Researcher: The target is the hemolymph lipopolysaccharide-binding protein-like protein from Neodiprion.

Target sequence: MARFIFIASLCLSLELLQHRTNAHDDAPCLLRGEPVTERDDYTYFSGVGGYKFHHVNKTWFDARLVCEEEGGHLVIVNSADEAQAIISVFKRAKKIHGFRDVAFCGFHDLFREGEYLTIHRQSLEQAGYAIWNKREPNNFDNDQNCGGIHFRGTLHDLKCHSPLEFVCELPDAADYSL

Starting minibinder: MKKDLTAEEFFERIAKEEGVSPDISTPKRIKMLVMYAVTQAKKEGYDPKKFKKELIKYLKKLKQ

Co-folded model of the target and the binder:
Amino acid sequence: MARFIFIASLCLSLELLQHRTNAHDDAPCLLRGEPVTERDDYTYFSGVGGYKFHHVNKTWFDARLVCEEEGGHLVIVNSADEAQAIISVFKRAKKIHGFRDVAFCGFHDLFREGEYLTIHRQSLEQAGYAIWNKREPNNFDNDQNCGGIHFRGTLHDLKCHSPLEFVCELPDAADYSL
Amino acid sequence: MKKDLTAEEFFERIAKEEGVSPDISTPKRIKMLVMYAVTQAKKEGYDPKKFKKELIKYLKKLKQ
Repeated sequence: MARFIFIASLCLSLELLQHRTNAHDDAPCLLRGEPVTERDDYTYFSGVGGYKFHHVNKTWFDARLVCEEEGGHLVIVNSADEAQAIISVFKRAKKIHGFRDVAFCGFHDLFREGEYLTIHRQSLEQAGYAIWNKREPNNFDNDQNCGGIHFRGTLHDLKCHSPLEFVCELPDAADYSL
Repeated sequence: MKKDLTAEEFFERIAKEEGVSPDISTPKRIKMLVMYAVTQAKKEGYDPKKFKKELIKYLKKLKQ
């Protein structure tokens, strides 16, 4: 009984999409699975999310587009558990490709220096993880406006235009939307 | 919404959505903001070269 009601609700949602794309009639109204989990190259951590370390160098802007084309986003660290998951994918990449110290992640202060926002428009504190590398910021100047994460799980601010490896996150269907 | 917005209106919309007043005090800052906005505009179907030109003109005028 509830399954049929749920499917009918999804069909109503597709009515709005139908008016924009006119693709509704070609597809059945039934759900068969989640469309964005076709990525075999992601590592999934139960209750946390799916992550991929990209061992190719991209600017922060291009890295953001790559993650979004894959159905996710540059990683946003929401907890210590998520930081540990990211450390795990760093360890795997290090074993395969050698040592990696830092990678881009999904925050910036591009709009105003010192005002860090995730790509979901939250402060780092609102996102749930704001543990910076406490070392004197030799790289912390007006030219470092994009977010990064160290392989030990601490946050860095990096040059947006300097190509670097990056970590993508796939949104979990059991995300925070209730 | 449609992509009917000018580059100026588009930038002001995303700045409002970010909730942070944009810092356009230096050419480096303008370059960074332009690249951020162009990335968003490309996703929404704007011509990135035309959008970039129009936005740079707007931000330089606004800085003066």

Modeller: Every structure here is predicted, and each judgement about binding is computed from those structures rather than measured.

Researcher: What does p.Ala15Gly + p.Val20Asp + p.Gln40Met do to the binder?

Modeller: Predicted binding is weaker, with no reliable placement on the target. The binder's loop residue Val20 originally lies against target Phe111, Arg112, Glu115 and Leu117, a partly greasy patch that may disfavor aspartate. Glycine could also loosen helix 1, and methionine gives up binder Gln40's hydrogen bond to target Arg64.

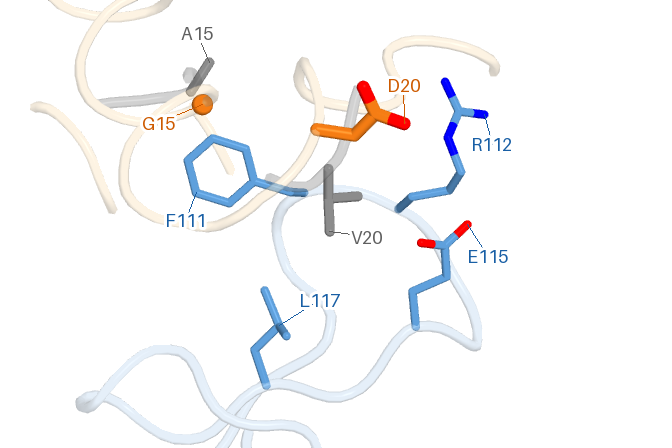
Substitutions p.Val20Asp + p.Ala15Gly are overlaid on the earlier pose near target Phe111, Arg112, Glu115 and Leu117, with old side chains gray, new ones orange and target residues blue. Each close-up shows one of several predicted models, with close polar atoms joined by dashes; the text follows the consensus of the predictions, so the two can differ.

Researcher: And p.Glu18Met + p.Met32Phe?

Modeller: This variant is also predicted to bind more weakly, and its position is uncertain. In the starting binder, Glu18 touches target Phe111, Leu117 and Arg121, while Met32 meets target Leu110, Cys160 and His161. A rigid ring may not fit where the flexible methionine does.

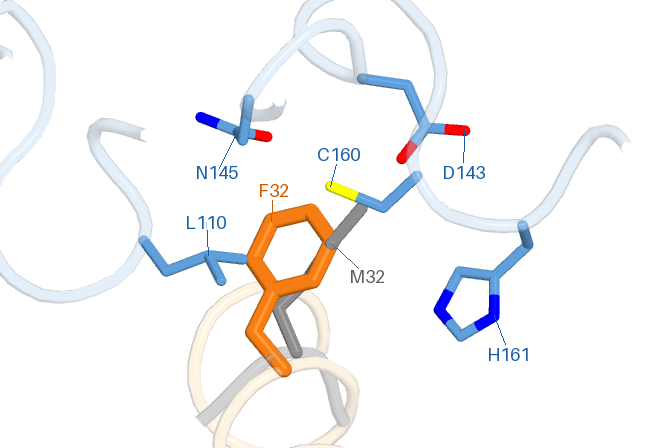
Substitution p.Met32Phe is shown with target Leu110, Cys160 and His161.

Researcher: What about p.Lys43Ala, in helix 2?

Modeller: Predicted binding is stronger, making this the incumbent, the design that subsequent variants build on. The lysine's salt bridge to target Glu68 disappears, and alanine only grazes target Leu65 and Glu68. The bridge seems dispensable, though the contacts don't explain the gain.

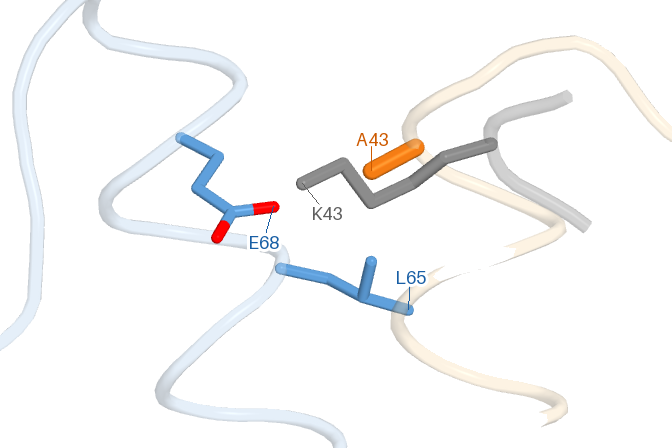
Substitution p.Lys43Ala appears beside target Leu65 and Glu68.

Researcher: How does p.Met32Asn + p.Tyr36Phe fare, on the same helix?

Modeller: It gives stronger predicted binding, and both substitutions stay. Binder Asn32 still touches target Leu110 and trades contact with His161 for a hydrogen bond to Asn145. Binder Phe36 keeps the tyrosine's target neighbors: Trp60, Arg64, His108, Leu110 and Phe111. Either the new bond or shedding a hydroxyl in this largely nonpolar pocket could help.

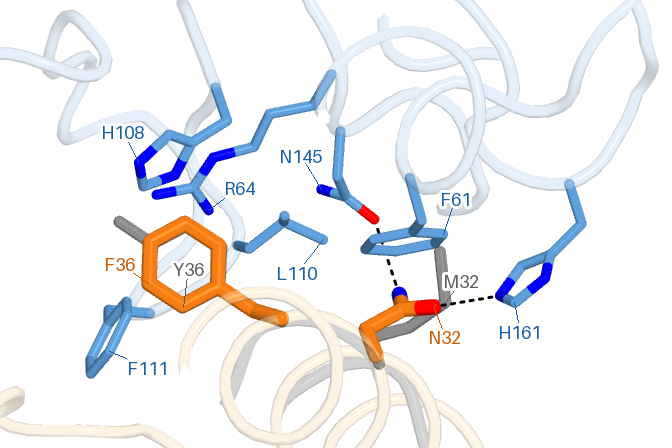
Substitutions p.Tyr36Phe + p.Met32Asn are shown with target Leu110, Phe111, Asn145 and His161.

Researcher: What happens with p.Phe36Met?

Modeller: Predicted binding is far weaker, and no dependable bound arrangement emerges. Methionine is hydrophobic too, so the pocket between target Trp60 and Phe111 probably needs the broad, flat surface of a ring.

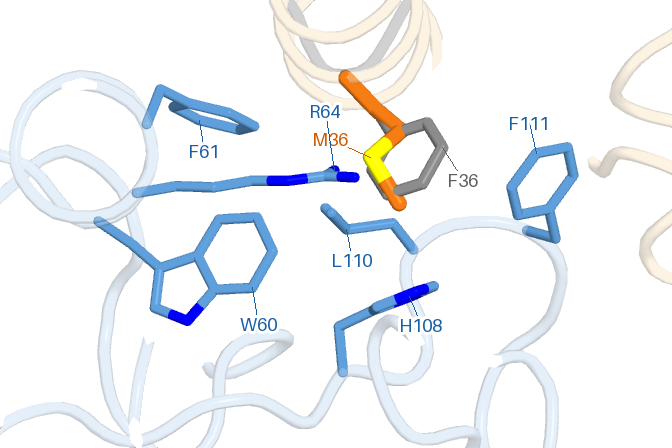
Substitution p.Phe36Met appears among target Trp60, His108, Leu110 and Phe111.

Researcher: And p.Ser21Glu, in the loop?

Modeller: Predicted binding is essentially unchanged, so the incumbent stays. The hydrogen bond to target Arg112 uses this residue's backbone and survives the swap. Binder Glu17 and Glu18 lose their salt bridges to target Arg121, while binder Val20 gains contact with target Arg112.

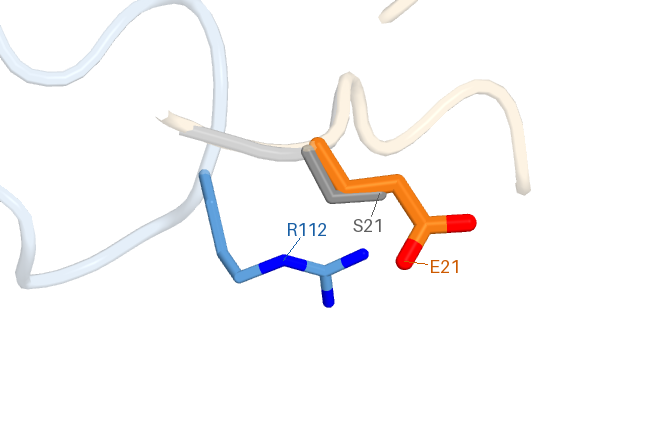
Substitution p.Ser21Glu is shown beside target Arg112.

Researcher: What comes of p.Pro27Ser + p.Met35Trp + p.Ala43Leu?

Modeller: Stronger predicted binding carries all three helix 2 substitutions forward. Binder Trp35 spans target Phe61 and His161, where methionine reaches only Phe61. Binder Leu43 rests against target Leu65 and Glu68, which alanine hardly reaches. Position 27 has no lasting contact either way. Fuller packing is a plausible cause, but no substitution earns the credit alone.

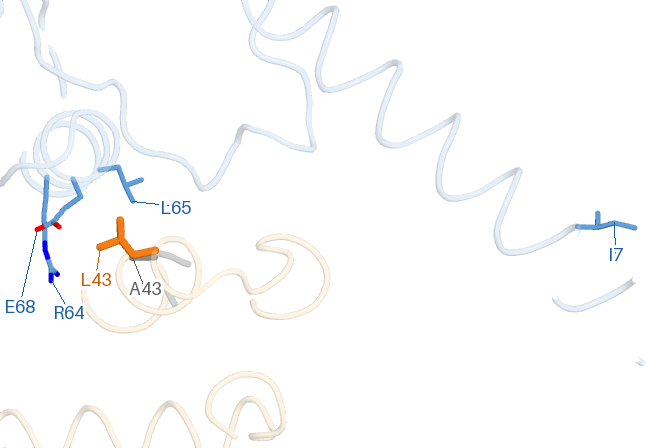
Substitution p.Ala43Leu appears with target Arg64, Leu65 and Glu68.

Researcher: How about p.Lys60Glu, in helix 3?

Modeller: Binding is predicted to be weaker, so lysine stays. Neither side chain consistently touches the target, leaving the result unexplained by contacts.

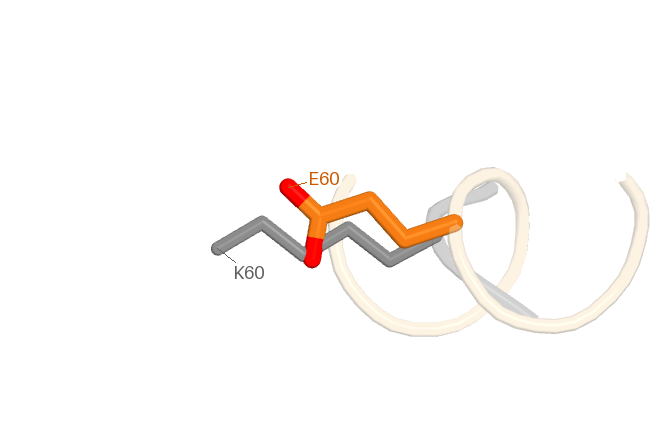
Substitution p.Lys60Glu is shown with the old binder overlaid on the new pose and no target residue nearby.

Researcher: And p.Glu18Asp + p.Trp35Tyr + p.Phe36Tyr?

Modeller: Predicted binding stays about level, and the incumbent remains. Binder Asp18 loses the salt bridge to target Arg121 but adds contact with Leu117. Binder Tyr35 still spans target Phe61 and His161, and binder Tyr36 occupies the phenylalanine's pocket. Keeping both rings may be why little changes.

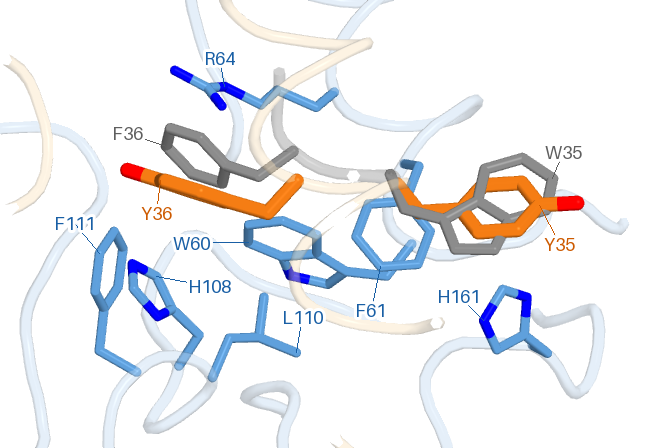
Substitutions p.Phe36Tyr + p.Trp35Tyr appear with target Trp60, Phe61, Phe111 and His161.

Researcher: What about p.Trp35Glu + p.Phe36Tyr + p.Leu43Lys?

Modeller: Here predicted binding is weaker. Binder Glu35 keeps the tryptophan's neighbors but brings a charge against target Phe61. Binder Lys43 regains the bridge to target Glu68, yet loses Leu65 and approaches the target's positive Arg64. Since the previous variant tolerates Tyr36 in the same pocket, the charged substitutions are the likelier causes.

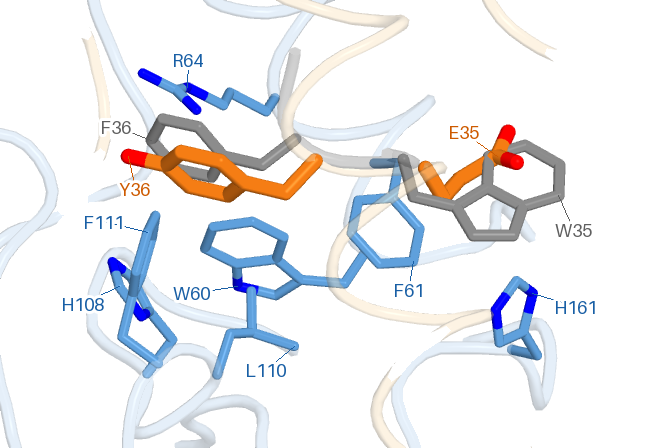
Substitutions p.Phe36Tyr + p.Trp35Glu appear with target Trp60, Phe61, Phe111 and His161.

Researcher: What does p.Lys28Tyr + p.Leu43Phe give?

Modeller: Much weaker predicted binding, without a trustworthy placement. The incumbent's Lys28 has no steady partner, while its Leu43 sits against target Leu65 and Glu68. A bulky ring at either end of helix 2 might disturb how it seats.

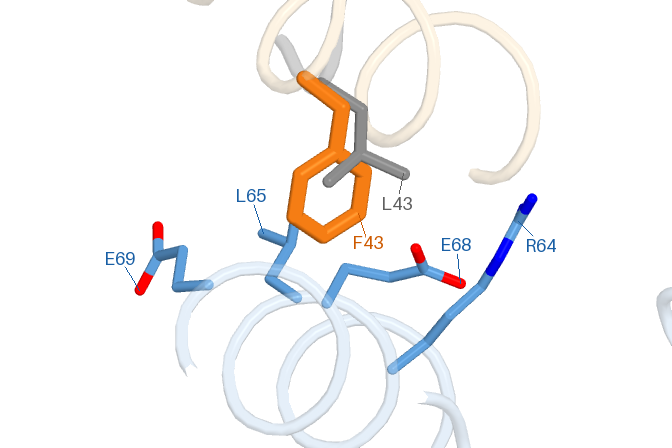
Substitution p.Leu43Phe is overlaid on the earlier pose near target Arg64, Leu65, Glu68 and Glu69.

Researcher: And p.Leu33Met, within that helix?

Modeller: The prediction is for weaker binding. Methionine still touches target Phe111, but binder Arg29 stops resting on target Leu110 and Phe111, and binder Asn32 loses a hydrogen bond to the target backbone. Although helix 1 gains contacts, branched leucine may position helix 2 better.

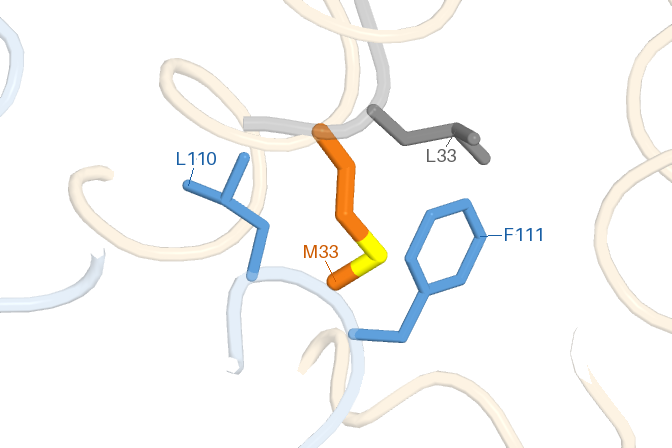
Substitution p.Leu33Met is shown beside target Leu110 and Phe111.

Researcher: How does p.Glu18Arg + p.Ser21Ile do?

Modeller: Predicted binding is stronger, and this becomes the incumbent. Binder Arg18 gives up the salt bridge to target Arg121 and sits near positive Arg64, but lies across target Phe111, Leu117 and Arg121. Binder Ile21 makes a backbone hydrogen bond to target Arg112, which serine now only brushes. Binder Ile14, Ala15 and Pro22 also close onto target Phe111, so packing may outweigh the unfavorable charges.

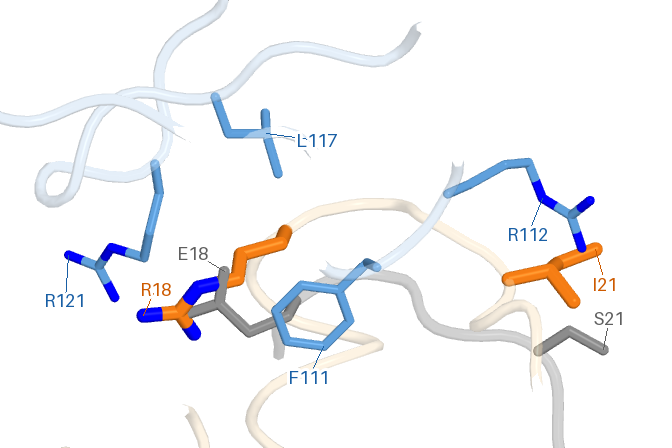
Substitutions p.Glu18Arg + p.Ser21Ile appear with target Phe111, Arg112, Leu117 and Arg121.

Researcher: What about p.Val38Ala + p.Lys61Arg, in helices 2 and 3?

Modeller: Both are kept, because predicted binding is stronger. Neither position steadily touches the target before or after. Binder Lys31 gains contact with target His161, so the effect may be indirect.

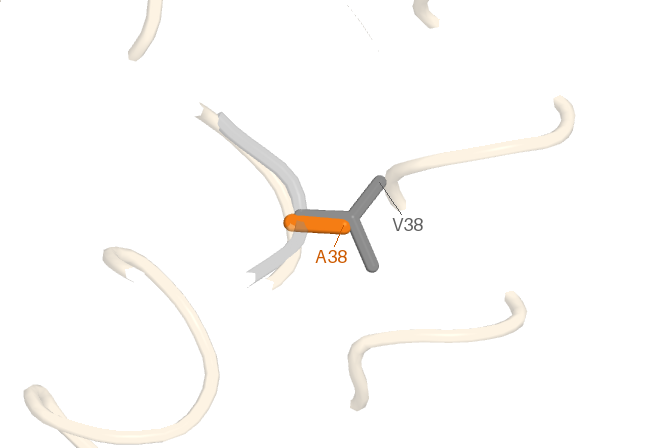
Substitution p.Val38Ala is shown with no target residue close enough to draw.

Researcher: And p.Ala15Ser + p.Arg29Ser + p.Gln40Met?

Modeller: Modelled binding comes out weaker. Replacing binder Arg29 removes hydrogen bonds to the backbone of target Asp109 and Leu110, plus a salt bridge to Glu113. Binder Met40 loses the hydrogen bond to target Arg64, and binder Ser15 scarcely reaches target Phe111. Any of these losses could contribute.

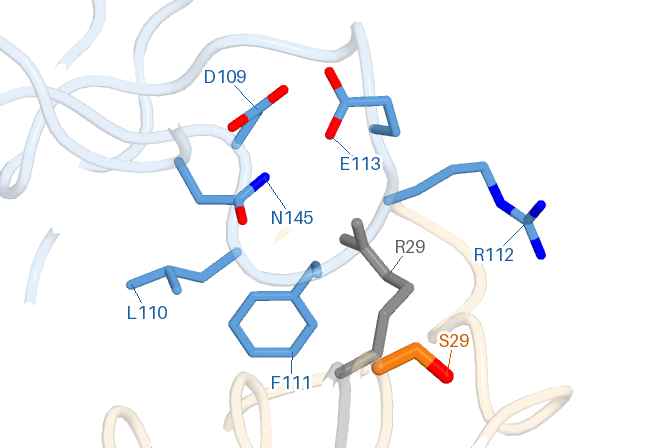
Substitution p.Arg29Ser appears near target Asp109, Leu110 and Glu113.

Researcher: What happens with p.Ala15Phe + p.Glu17Gln, in helix 1?

Modeller: Predicted binding is weaker than the incumbent's. Neutral Gln17 in the binder loses the salt bridge to target Arg121. Binder Phe15 still meets target Phe111, but binder Ile14 and Pro22 no longer do, suggesting that the larger side chain crowds them out.

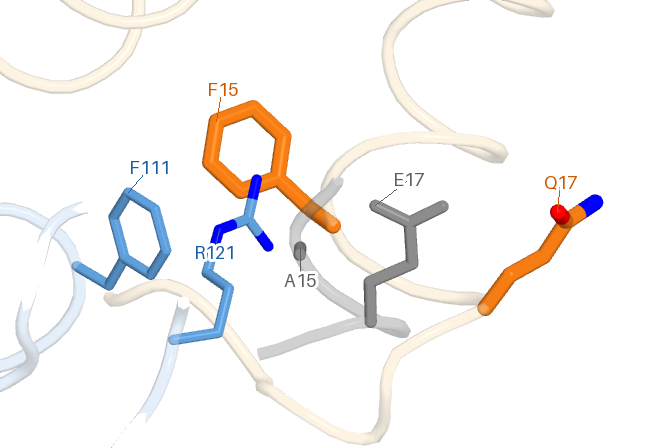
Substitutions p.Ala15Phe + p.Glu17Gln are shown with target Phe111 and Arg121.

Researcher: And p.Ala15Phe + p.Glu17Trp?

Modeller: This pair makes predicted binding far weaker. Binder Trp17 trades the salt bridge for packing against target Leu117 and Arg121, while binder Arg18 loses target Phe111 and Leu117. Only position 17 differs from the previous variant, so tryptophan accounts for the extra drop, perhaps by displacing its neighbor.

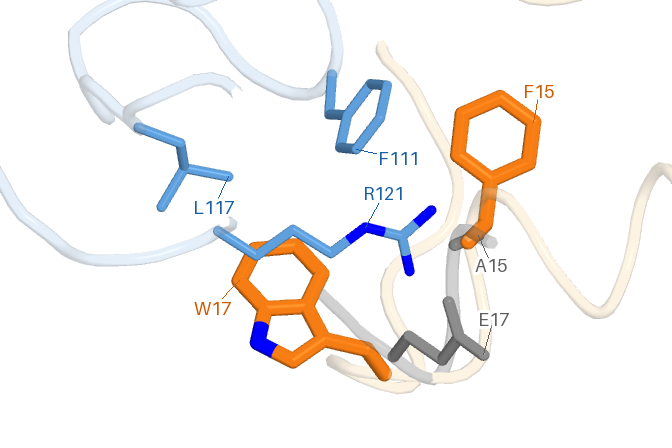
Substitutions p.Glu17Trp + p.Ala15Phe are shown with target Phe111, Leu117 and Arg121.

Researcher: How about p.Lys31Asn + p.Phe36Gln?

Modeller: Predicted binding is much weaker, with no credible docked position. Asparagine may miss binder Lys31's contact with target His161, and polar glutamine replaces the ring in the target's Trp60 pocket. The earlier methionine result makes position 36 the chief suspect.

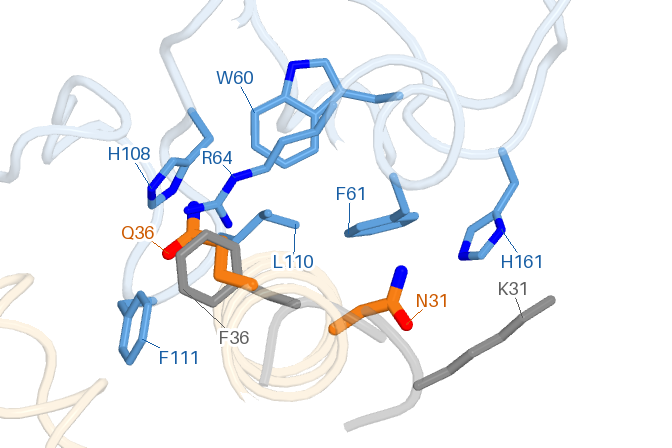
Substitutions p.Phe36Gln + p.Lys31Asn are overlaid on the earlier pose near target Trp60, Leu110, Phe111 and His161.

Researcher: Which design is best overall?

Modeller: The one carrying p.Glu18Arg + p.Ser21Ile + p.Pro27Ser + p.Met32Asn + p.Met35Trp + p.Tyr36Phe + p.Val38Ala + p.Lys43Leu + p.Lys61Arg. Its predicted binding is far stronger than the starting design's, and its interface is confidently modelled.

Final sequence: MKKDLTAEEFFERIAKERGVIPDISTSKRIKNLVWFAATQAKLEGYDPKKFKKELIKYLKRLKQ

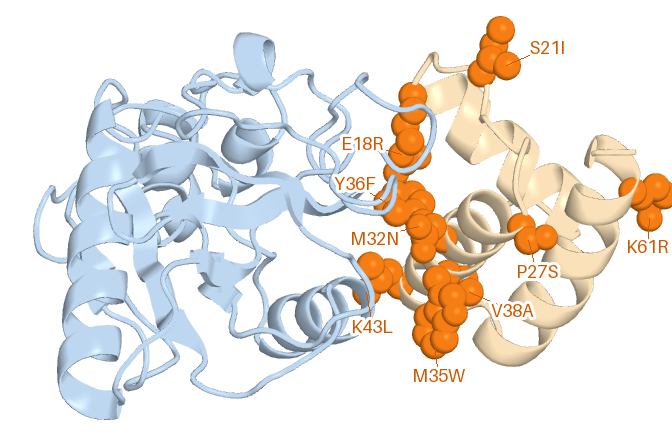
The whole final complex shows the target in pale blue and the binder in pale orange, with side chains that differ from the start as orange spheres.

Researcher: What does this target want from a binder?

Modeller: The predictions favor surrounding target Phe111 with binder Ile14, a small Ala15, a long Arg18, Val20, Pro22 and Leu33. The clearest preference is an aromatic ring at binder position 36. The favored helix 2 also offers a ring at 35 for target Phe61 and His161, and leucine at 43 for target Leu65. Binder Arg29, Asn32, Gln40 and the loop backbone supply hydrogen bonds, though many of these preferences rest on combined substitutions.

The predictions disfavor losing the ring at binder position 36, methionine at 33, tryptophan at 17 and glutamate at 60. Less certainly, they discourage phenylalanine at 15, 32 or 43 and acidic side chains at 20 or 35. Salt bridges to target Glu68 and Arg121 appear to matter less than well-fitted packing.